# Changing an antibody's interface with acylphosphatase

The target is an acylphosphatase from Ustilaginomycotina: MSSYLYFRVTGLVQGVLFRKSTLQQAHDLQLRGWVRNEPDGSVCGEAAGPTEHVQRLRDYLHIGPREARVDNVDVMFIKHHDISTSTLPIPFEIRS

The starting binder is an antibody Fv: VH: QITLKESGPTLVKPTQTLTLTCTVSGFSSKRNLDHWIRQPPGKALEWLGVILSEGYKLYNAAFMSRLTITKDNSKNQVVLTMNNMDPVDTATYYCARFEKGSRSSDYWGQGTLVTVSS VL: DIQMTQSPSSLSASVGDRVTITCKASQDVNYYLAWYQQKPGKAPKLLIYDASKRATGVPDRFSGSGYGTDFTFTISSLQPEDIATYFCQQDAPYPLTFGQGTKLEIK

Folding the sequences together gives this model.
């Protein structure tokens, strides 16, 4: 069973290797999607894959890499996502 | 100064549930990552899981089906529960605190040996 | 999971010697690499974090270097109290993973 996640992470989350750490987590979880720094200082992205793996990425985002201070994680989580129609990147990537 | 202490030595029979408590003494105003890590005799350390000050937690996938970590902030305690113990789970169990945003030090309990045998 | 492989598994050296231990990660861990000292019956003690930074109160003779997958830990002048097992640990992705250790003895 597949799920979809959109996330927006706020706090001291840029310049602390957040995108690279998220990429490593997503690769280990075999998730498709992307992560990007936003001009407002947040980190945003999308992920899709097995529901349990998407949930583990979501939990990770609340923790983040050691240097980060995560103040909030806004999410849109959609269960029963049809992965066969997904246009999200494979493999998971960092966007500019 | 922060100190951590695991509950005392535990003898557990196969299939039983292990419960360990890590009691944290001392003051910290920082956001904390509290880990459970074990070391089988003569082997490398194995990470079991972590709980953040706010209650978010991650588990090692190898143990996720039988592992629960909880935190009682009013008692400054972090509790490990591990179901269905087996002799291969014999190890010294450590709790450790890594402060979020601080990488220059960490804090470890003295460890407690848990033996799983008939 | 990222596997951490240390070399050598054991090492004999004399007081005053320069000691070098290596650690290889199976995947890129950037600089998220720590070195620990562990004496028998004791909890690990953090020596080096972020590949090259000394933890609070750690003597200058301990140092680390590396990035990505290949890391080196060095004791510049071995002291008698440095007899211990040393191991690396990565915290780039979870789960945290540890090297098997290098046992250091005095000749």
């Amino acid at each position: 069973m597949s799920s979809y996640l959109y996330f927006r992470v706020t706090g001291l989350v840029q310049g602390v290797l957040f995108r690279k750490s998220t990429l490593q987590q997503a690769h280990d979880l075999q998730l498709r999607g992307w992560v990007r720094n936003e001009p407002d200082g947040s980190v945003c992205g999308e992920a899709a894959g097995p529901t349990e793996h998407v949930q583990r990425l979501r939990d990770y985002l609340h923790i983040g890499p050691r240097e980060a201070r995560v103040d909030n994680v806004d999410v849109m989580f959609i269960k029963h996502h049809d992965i066969s129609t997904s246009t999200l990147p494979i493999p998971f990537e960092i966007r500019s | 100064q922060i100190t951590l202490k695991e509950s005392g030595p535990t003898l557990v029979k196969p299939t039983q549930t292990l419960t360990l408590t890590c009691t944290v003494s001392g003051f910290s105003s920082k956001r904390n990552l509290d880990h459970w890590i074990r070391q089988p005799p003569g082997k490398a350390l194995e990470w079991l899981g972590v709980i953040l000050s706010e209650g978010y937690k991650l588990y090692n996938a190898a143990f996720m089906s039988r592992l629960t970590i909880t935190k009682d902030n009013s008692k400054n305690q972090v509790v490990l529960t591990m179901n269905n113990m087996d002799p291969v789970d014999t190890a010294t169990y450590y709790c450790a605190r890594f402060e979020k945003g601080s990488r220059s030090s960490d804090y470890w309990g003295q460890g407690t040996l848990v033996t799983v045998s008939s | 999971d990222i596997q951490m492989t240390q070399s050598p598994s054991s090492l004999s050296a004399s007081v005053g010697d320069r000691v070098t231990i290596t650690c290889k990660a199976s995947q890129d861990v950037n600089y998220y690499l720590a070195w620990y000292q562990q004496k028998p019956g004791k909890a690990p003690k953090l020596l080096i974090y972020d590949a090259s930074k000394r933890a609070t109160g750690v003597p200058d003779r301990f140092s680390g270097s590396g990035y990505g997958t290949d890391f080196t830990f060095t004791i510049s002048s071995l002291q008698p109290e440095d007899i211990a097992t040393y191991f690396c640990q990565q915290d780039a992705p979870y789960p945290l993973t540890f090297g098997q250790g290098t046992k250091l003895e005095i000749k």

The site combines a target loop, G64 to A68, with helical residues including K20, Q24, Y60, H62 and I63. Numbering is sequential along each chain. All structures and binding outcomes here come from a computational model, and none is measured.

## Heavy-chain G101->R

Where does this variant stand against the starting design in predicted binding? It comes out ahead, and the change is kept.

Glycine offers only a backbone hydrogen bond to target R66. Arginine bonds to the backbone of target E67 and lies along E67, A68 and R69. That added reach probably outweighs the nearby positive charge of R69.

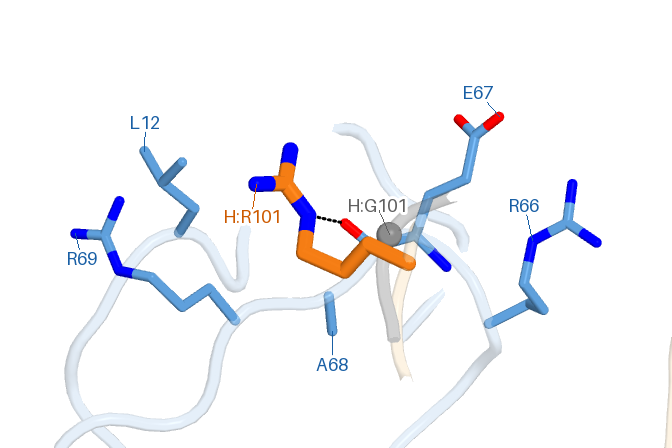
Heavy-chain G101->R beside target L12 and R66 to R69, with the old side chain gray, the new one orange and target residues blue. Here and below, any dashes link polar atoms that lie close in one sampled model; a bond that most other predictions lack is treated as absent in the text.

## Light-chain P93->Y

Does P93->Y tend to improve or spoil predicted binding? It improves it and is carried forward.

Proline rests against target Q24, while tyrosine covers K20 and S21 as well. The broad ring seems to make better use of this helix face.

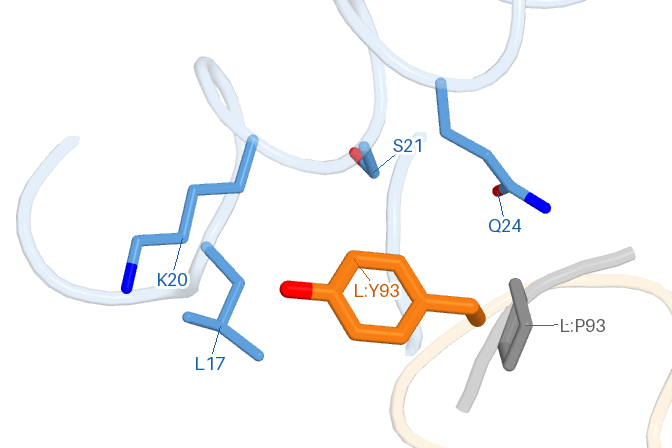
Light-chain P93->Y beside target L17, K20, S21 and Q24.

## Heavy-chain R101->D

Would R101->D strengthen the modelled grip? No, it weakens it greatly, so arginine stays.

Arginine's hydrogen bonds to target R66 and E67 and its packing against A68 disappear, and aspartate finds no lasting partner. It is probably too short, and target E67 may repel it.

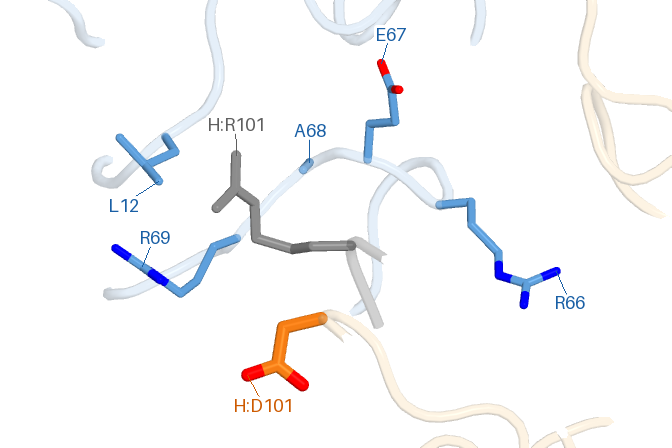
Heavy-chain R101->D beside target L12 and R66 to R69.

## Heavy-chain R103->S

How does R103->S affect the computed favourability of binding? It falls sharply, and the change is dropped.

Arginine lies against target R66, whereas serine only grazes R66 and E67. Heavy-chain R101 also loses its backbone bond to R66, suggesting that serine unsettles the surrounding binder loop.

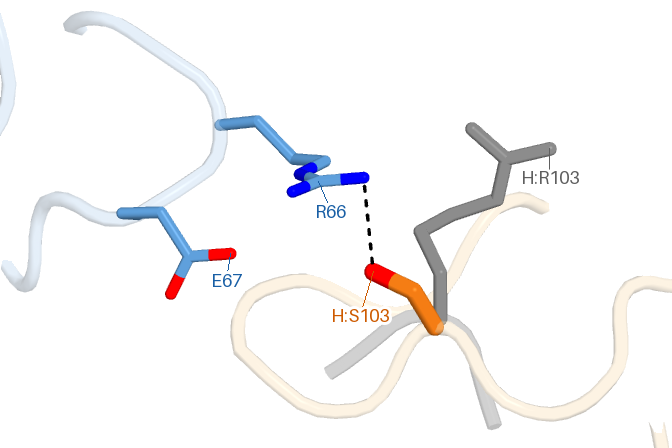
Heavy-chain R103->S beside target R66 and E67.

## Heavy-chain K100->R with light-chain D50->M and D91->E

Where does this variant stand against the best design so far? It is predicted to be far behind and is set aside.

Beforehand, heavy-chain K100 bonds to the target backbone at I63, P65, R66 and A68, and both light-chain aspartates form salt bridges with R66. The variant cannot be placed reliably on the target, so contacts cannot show which change is responsible.

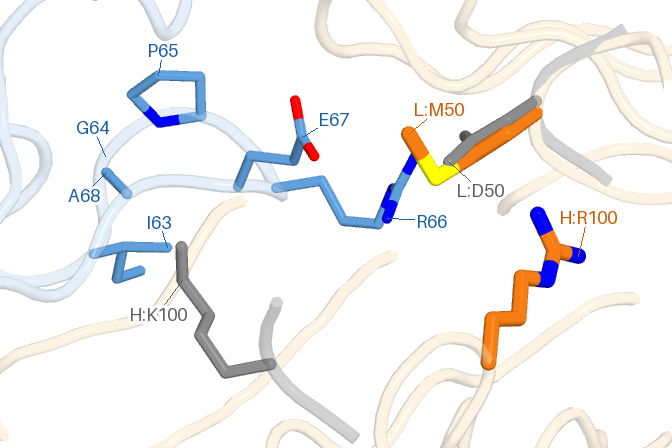
Heavy-chain K100->R and light-chain D50->M, laid onto the earlier design's pose, beside target I63 to A68.

## Heavy-chain L52->N with light-chain Y32->L and A92->L

Do these changes help or harm predicted binding? Together they help, and all three are kept.

Heavy-chain N52 retains leucine's contact with target I63, and its polar side chain adds a hydrogen bond to the H62 backbone. Light-chain L92 settles against target L17, which alanine hardly reaches. Light-chain L32 gives up tyrosine's packing against target L17, R66 and E67 and its bond to E67. The gains appear to outweigh the losses, though no single change can take the credit.

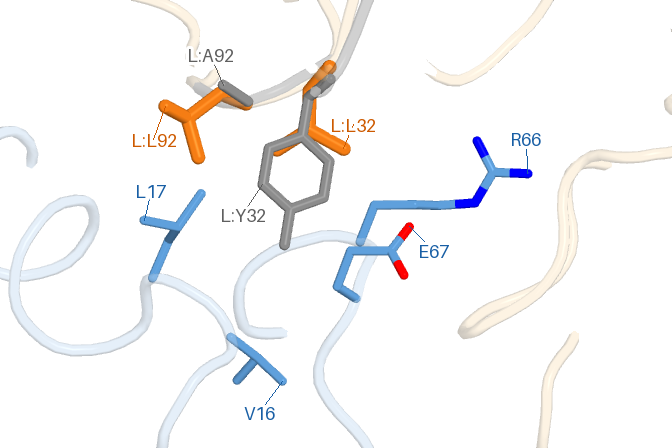
Light-chain Y32->L and A92->L beside target V16, L17, R66 and E67.

## Heavy-chain L33->H

Would L33->H tighten the predicted hold on the target? No, it loosens it, and leucine remains.

Histidine presses against target I63, which leucine only brushes, but heavy-chain K100 and R101 lose hydrogen bonds to the target backbone at G64, P65 and R66. The extra packing may come at the expense of the neighbouring loop's fit.

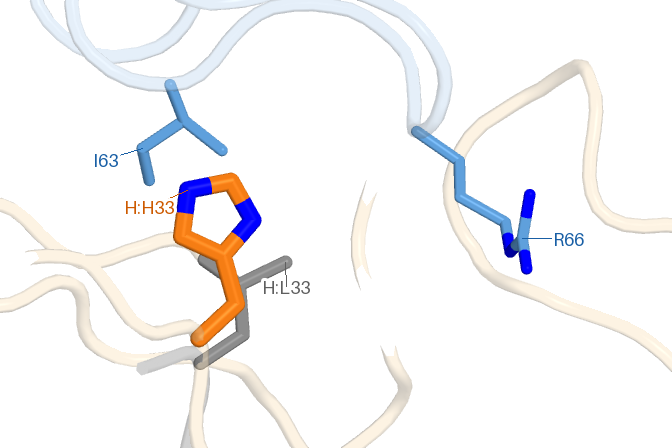
Heavy-chain L33->H beside target I63 and R66.

## Heavy-chain L33->Q, N52->Y and R101->W

What happens to the computed favourability of binding with these changes? It drops steeply, and none is kept.

The variant replaces a light touch on target I63, asparagine's bond to the H62 backbone, and arginine's contacts with L12 and R66 to R69. Two bulky rings may be hard to accommodate, but the modelled arrangement is too uncertain to establish a cause.

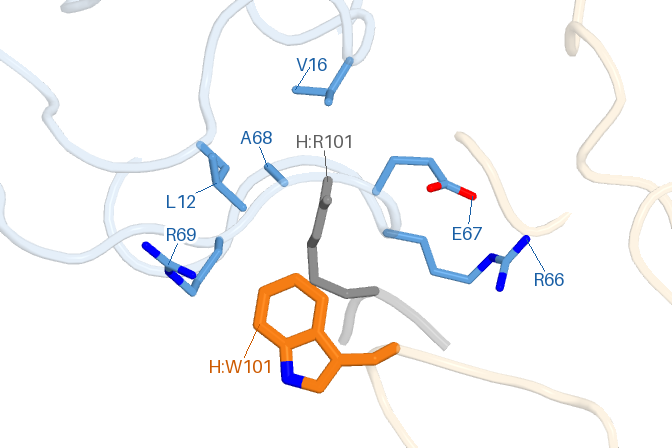
Heavy-chain R101->W beside target L12, V16 and R66 to R69.

## Light-chain Y94->S

Is Y94->S ahead of, behind or level with the best design so far? It is far behind in predicted binding, so tyrosine stays.

Tyrosine lies against target Y60 and I63 while its backbone bonds to Q25. Serine merely skims target Q25 and D28, probably leaving the hydrophobic patch poorly covered.

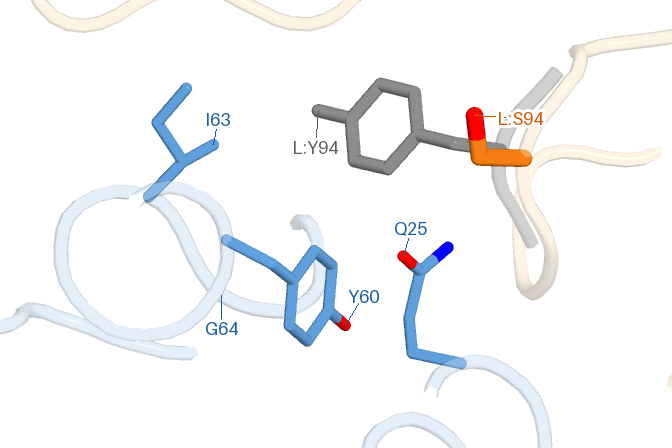
Light-chain Y94->S beside target Q25, Y60, I63 and G64.

## Heavy-chain E54->K, E99->R and R103->P

Does this combination improve or spoil modelled binding? It improves it, and all three changes carry forward.

Heavy-chain K54 bonds to the backbone of target D71, where glutamate has no stable contact. Heavy-chain position 99 keeps its backbone bond to target R66. Proline gives up arginine's packing against R66 but removes a positive charge from beside it. Unlike serine, proline may also hold the loop in shape, although the three contributions cannot be separated.

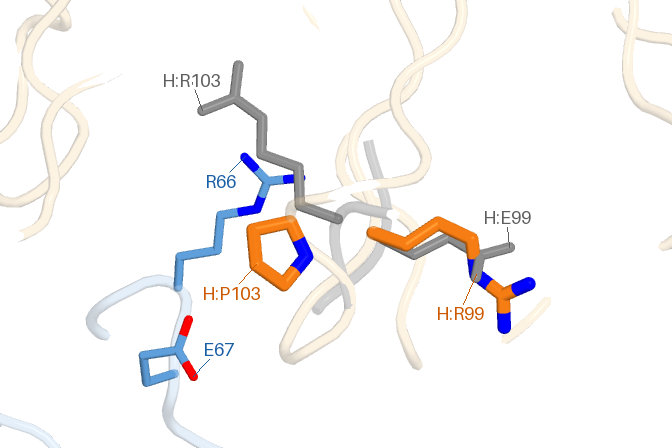
Heavy-chain R103->P and E99->R beside target R66 and E67.

## Heavy-chain R99->K and K100->R with light-chain Y93->H

Would these changes strengthen the predicted grip? No, they weaken it and are discarded.

Heavy-chain position 99 loses its backbone bond to target R66, and R100 lacks lysine's bond to the P65 backbone. Light-chain H93 keeps contact with target Q24 but lets go of K20 and S21. Even chemically similar replacements seem to add up to a poorer fit.

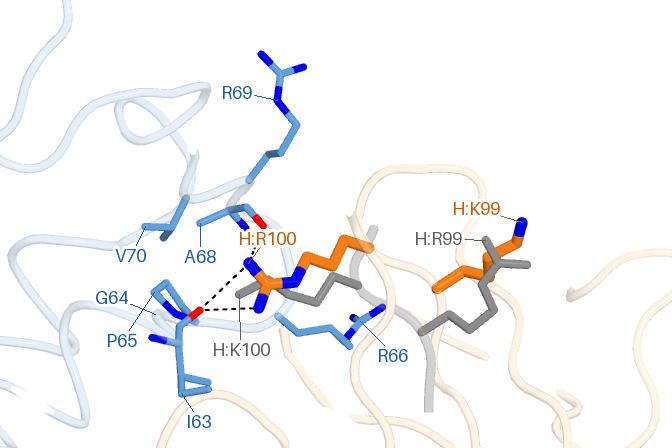
Heavy-chain K100->R and R99->K beside target residues including I63, P65, R66 and A68.

## Heavy-chain F98->G

How does the computed favourability of binding respond to F98->G? It goes down a long way, so phenylalanine is retained.

The ring lies against target R66, while glycine makes no lasting contact. Aromatic rings suit arginine's flat, charged end, and glycine may also make the binder loop too flexible.

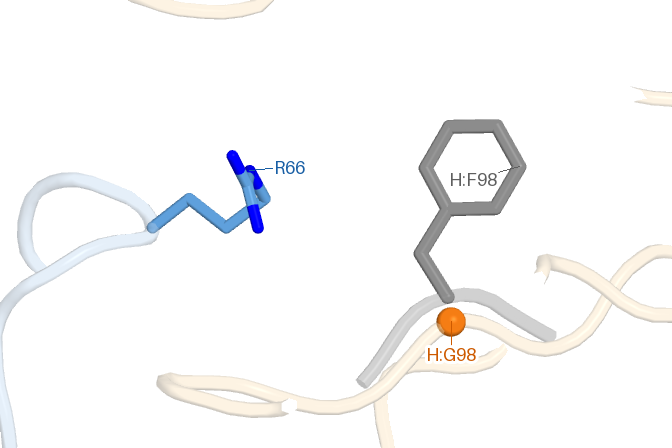
Heavy-chain F98->G beside target R66.

## Light-chain D91->E

Where does D91->E stand in predicted binding? It is about level with the best design so far, which keeps its aspartate.

Both acids form a salt bridge with target R66, and glutamate adds some packing against it. The charge pairing appears to matter more than side-chain length.

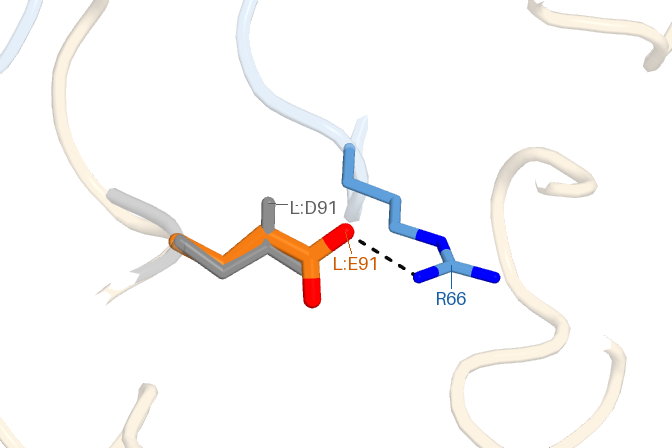
Light-chain D91->E beside target R66.

## Heavy-chain K100->W

Is K100->W expected to improve or spoil binding? The prediction is that it spoils it badly, and lysine stays.

Lysine bonds to the target backbone at I63, P65 and A68. Tryptophan instead bonds at E67 and A68 and spreads over L12 and E67 to R69, while heavy-chain R99 and R101 lose their backbone bonds to target R66. More surface contact apparently cannot replace that network.

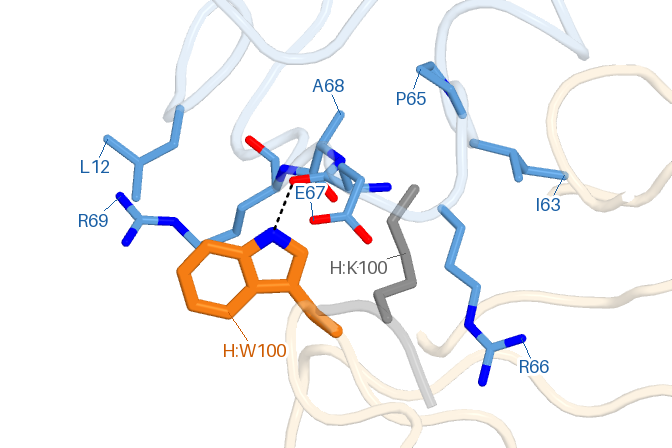
Heavy-chain K100->W beside target L12, I63 and P65 to R69.

## Heavy-chain Y56->T and K100->M with light-chain Y93->N

Would this variant grip more firmly in the model? No, its predicted grip is much weaker, and it is not kept.

Methionine cannot donate lysine's hydrogen bonds and finds no steady contact. Heavy-chain T56 touches target D59 and H62 but loses tyrosine's bond to H62 and contact with I63. Light-chain N93 trades packing against target K20 and S21 for a bond to target D28. The binder also shifts position, so the loss cannot be assigned to one change.

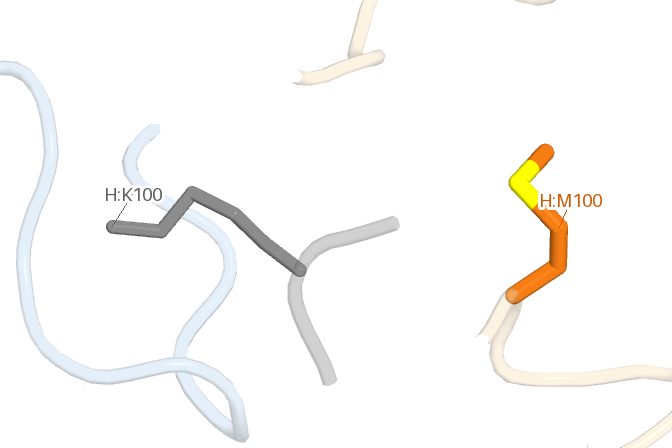
Heavy-chain K100->M, with the old binder laid onto the new pose and no target residue close enough to be drawn.

## The resulting design

The best design overall carries heavy-chain L52->N, E54->K, E99->R, G101->R and R103->P, with light-chain Y32->L, A92->L and P93->Y. It is predicted to bind far better than the start, and its interface is modelled with confidence.

Its sequence is: VH: QITLKESGPTLVKPTQTLTLTCTVSGFSSKRNLDHWIRQPPGKALEWLGVINSKGYKLYNAAFMSRLTITKDNSKNQVVLTMNNMDPVDTATYYCARFRKRSPSSDYWGQGTLVTVSS VL: DIQMTQSPSSLSASVGDRVTITCKASQDVNYLLAWYQQKPGKAPKLLIYDASKRATGVPDRFSGSGYGTDFTFTISSLQPEDIATYFCQQDLYYPLTFGQGTKLEIK

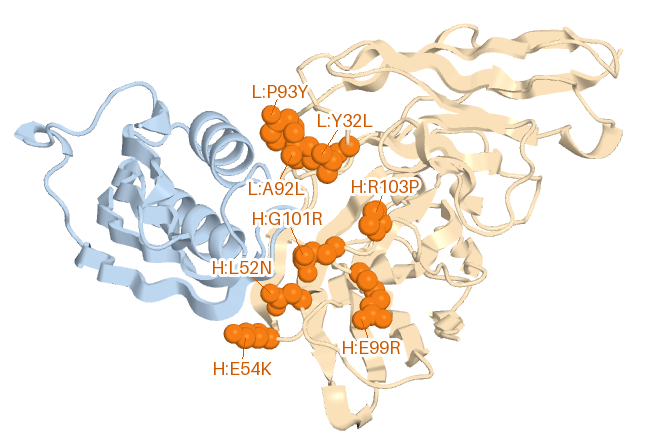
The final complex, with the target pale blue, the binder pale orange and side chains that differ from the start as orange spheres.

## What this target wants from a binder

The predictions favour a binder that holds the loop around target R66. Heavy-chain K100 supplies hydrogen bonds to its backbone, and the long arginine at heavy-chain 101 lies along it. R66 itself is met by an aromatic ring at heavy-chain 98 and an acid, either aspartate or glutamate, at light-chain 91.

On the helices, the predictions favour tyrosines: light-chain Y93 over target K20, S21 and Q24, and light-chain Y94 over target Y60 and I63. Heavy-chain N52, K54, R99 and P103 and light-chain L32 and L92 are supported only as parts of combinations.

The changes to avoid are aspartate at heavy-chain 101, serine at heavy-chain 103, histidine at heavy-chain 33, and tiny residues at heavy-chain 98 or light-chain 94. Every variant that replaces heavy-chain K100 also fares worse, although only tryptophan is tested alone. Added packing appears to be a poor trade when it costs several hydrogen bonds to the target loop.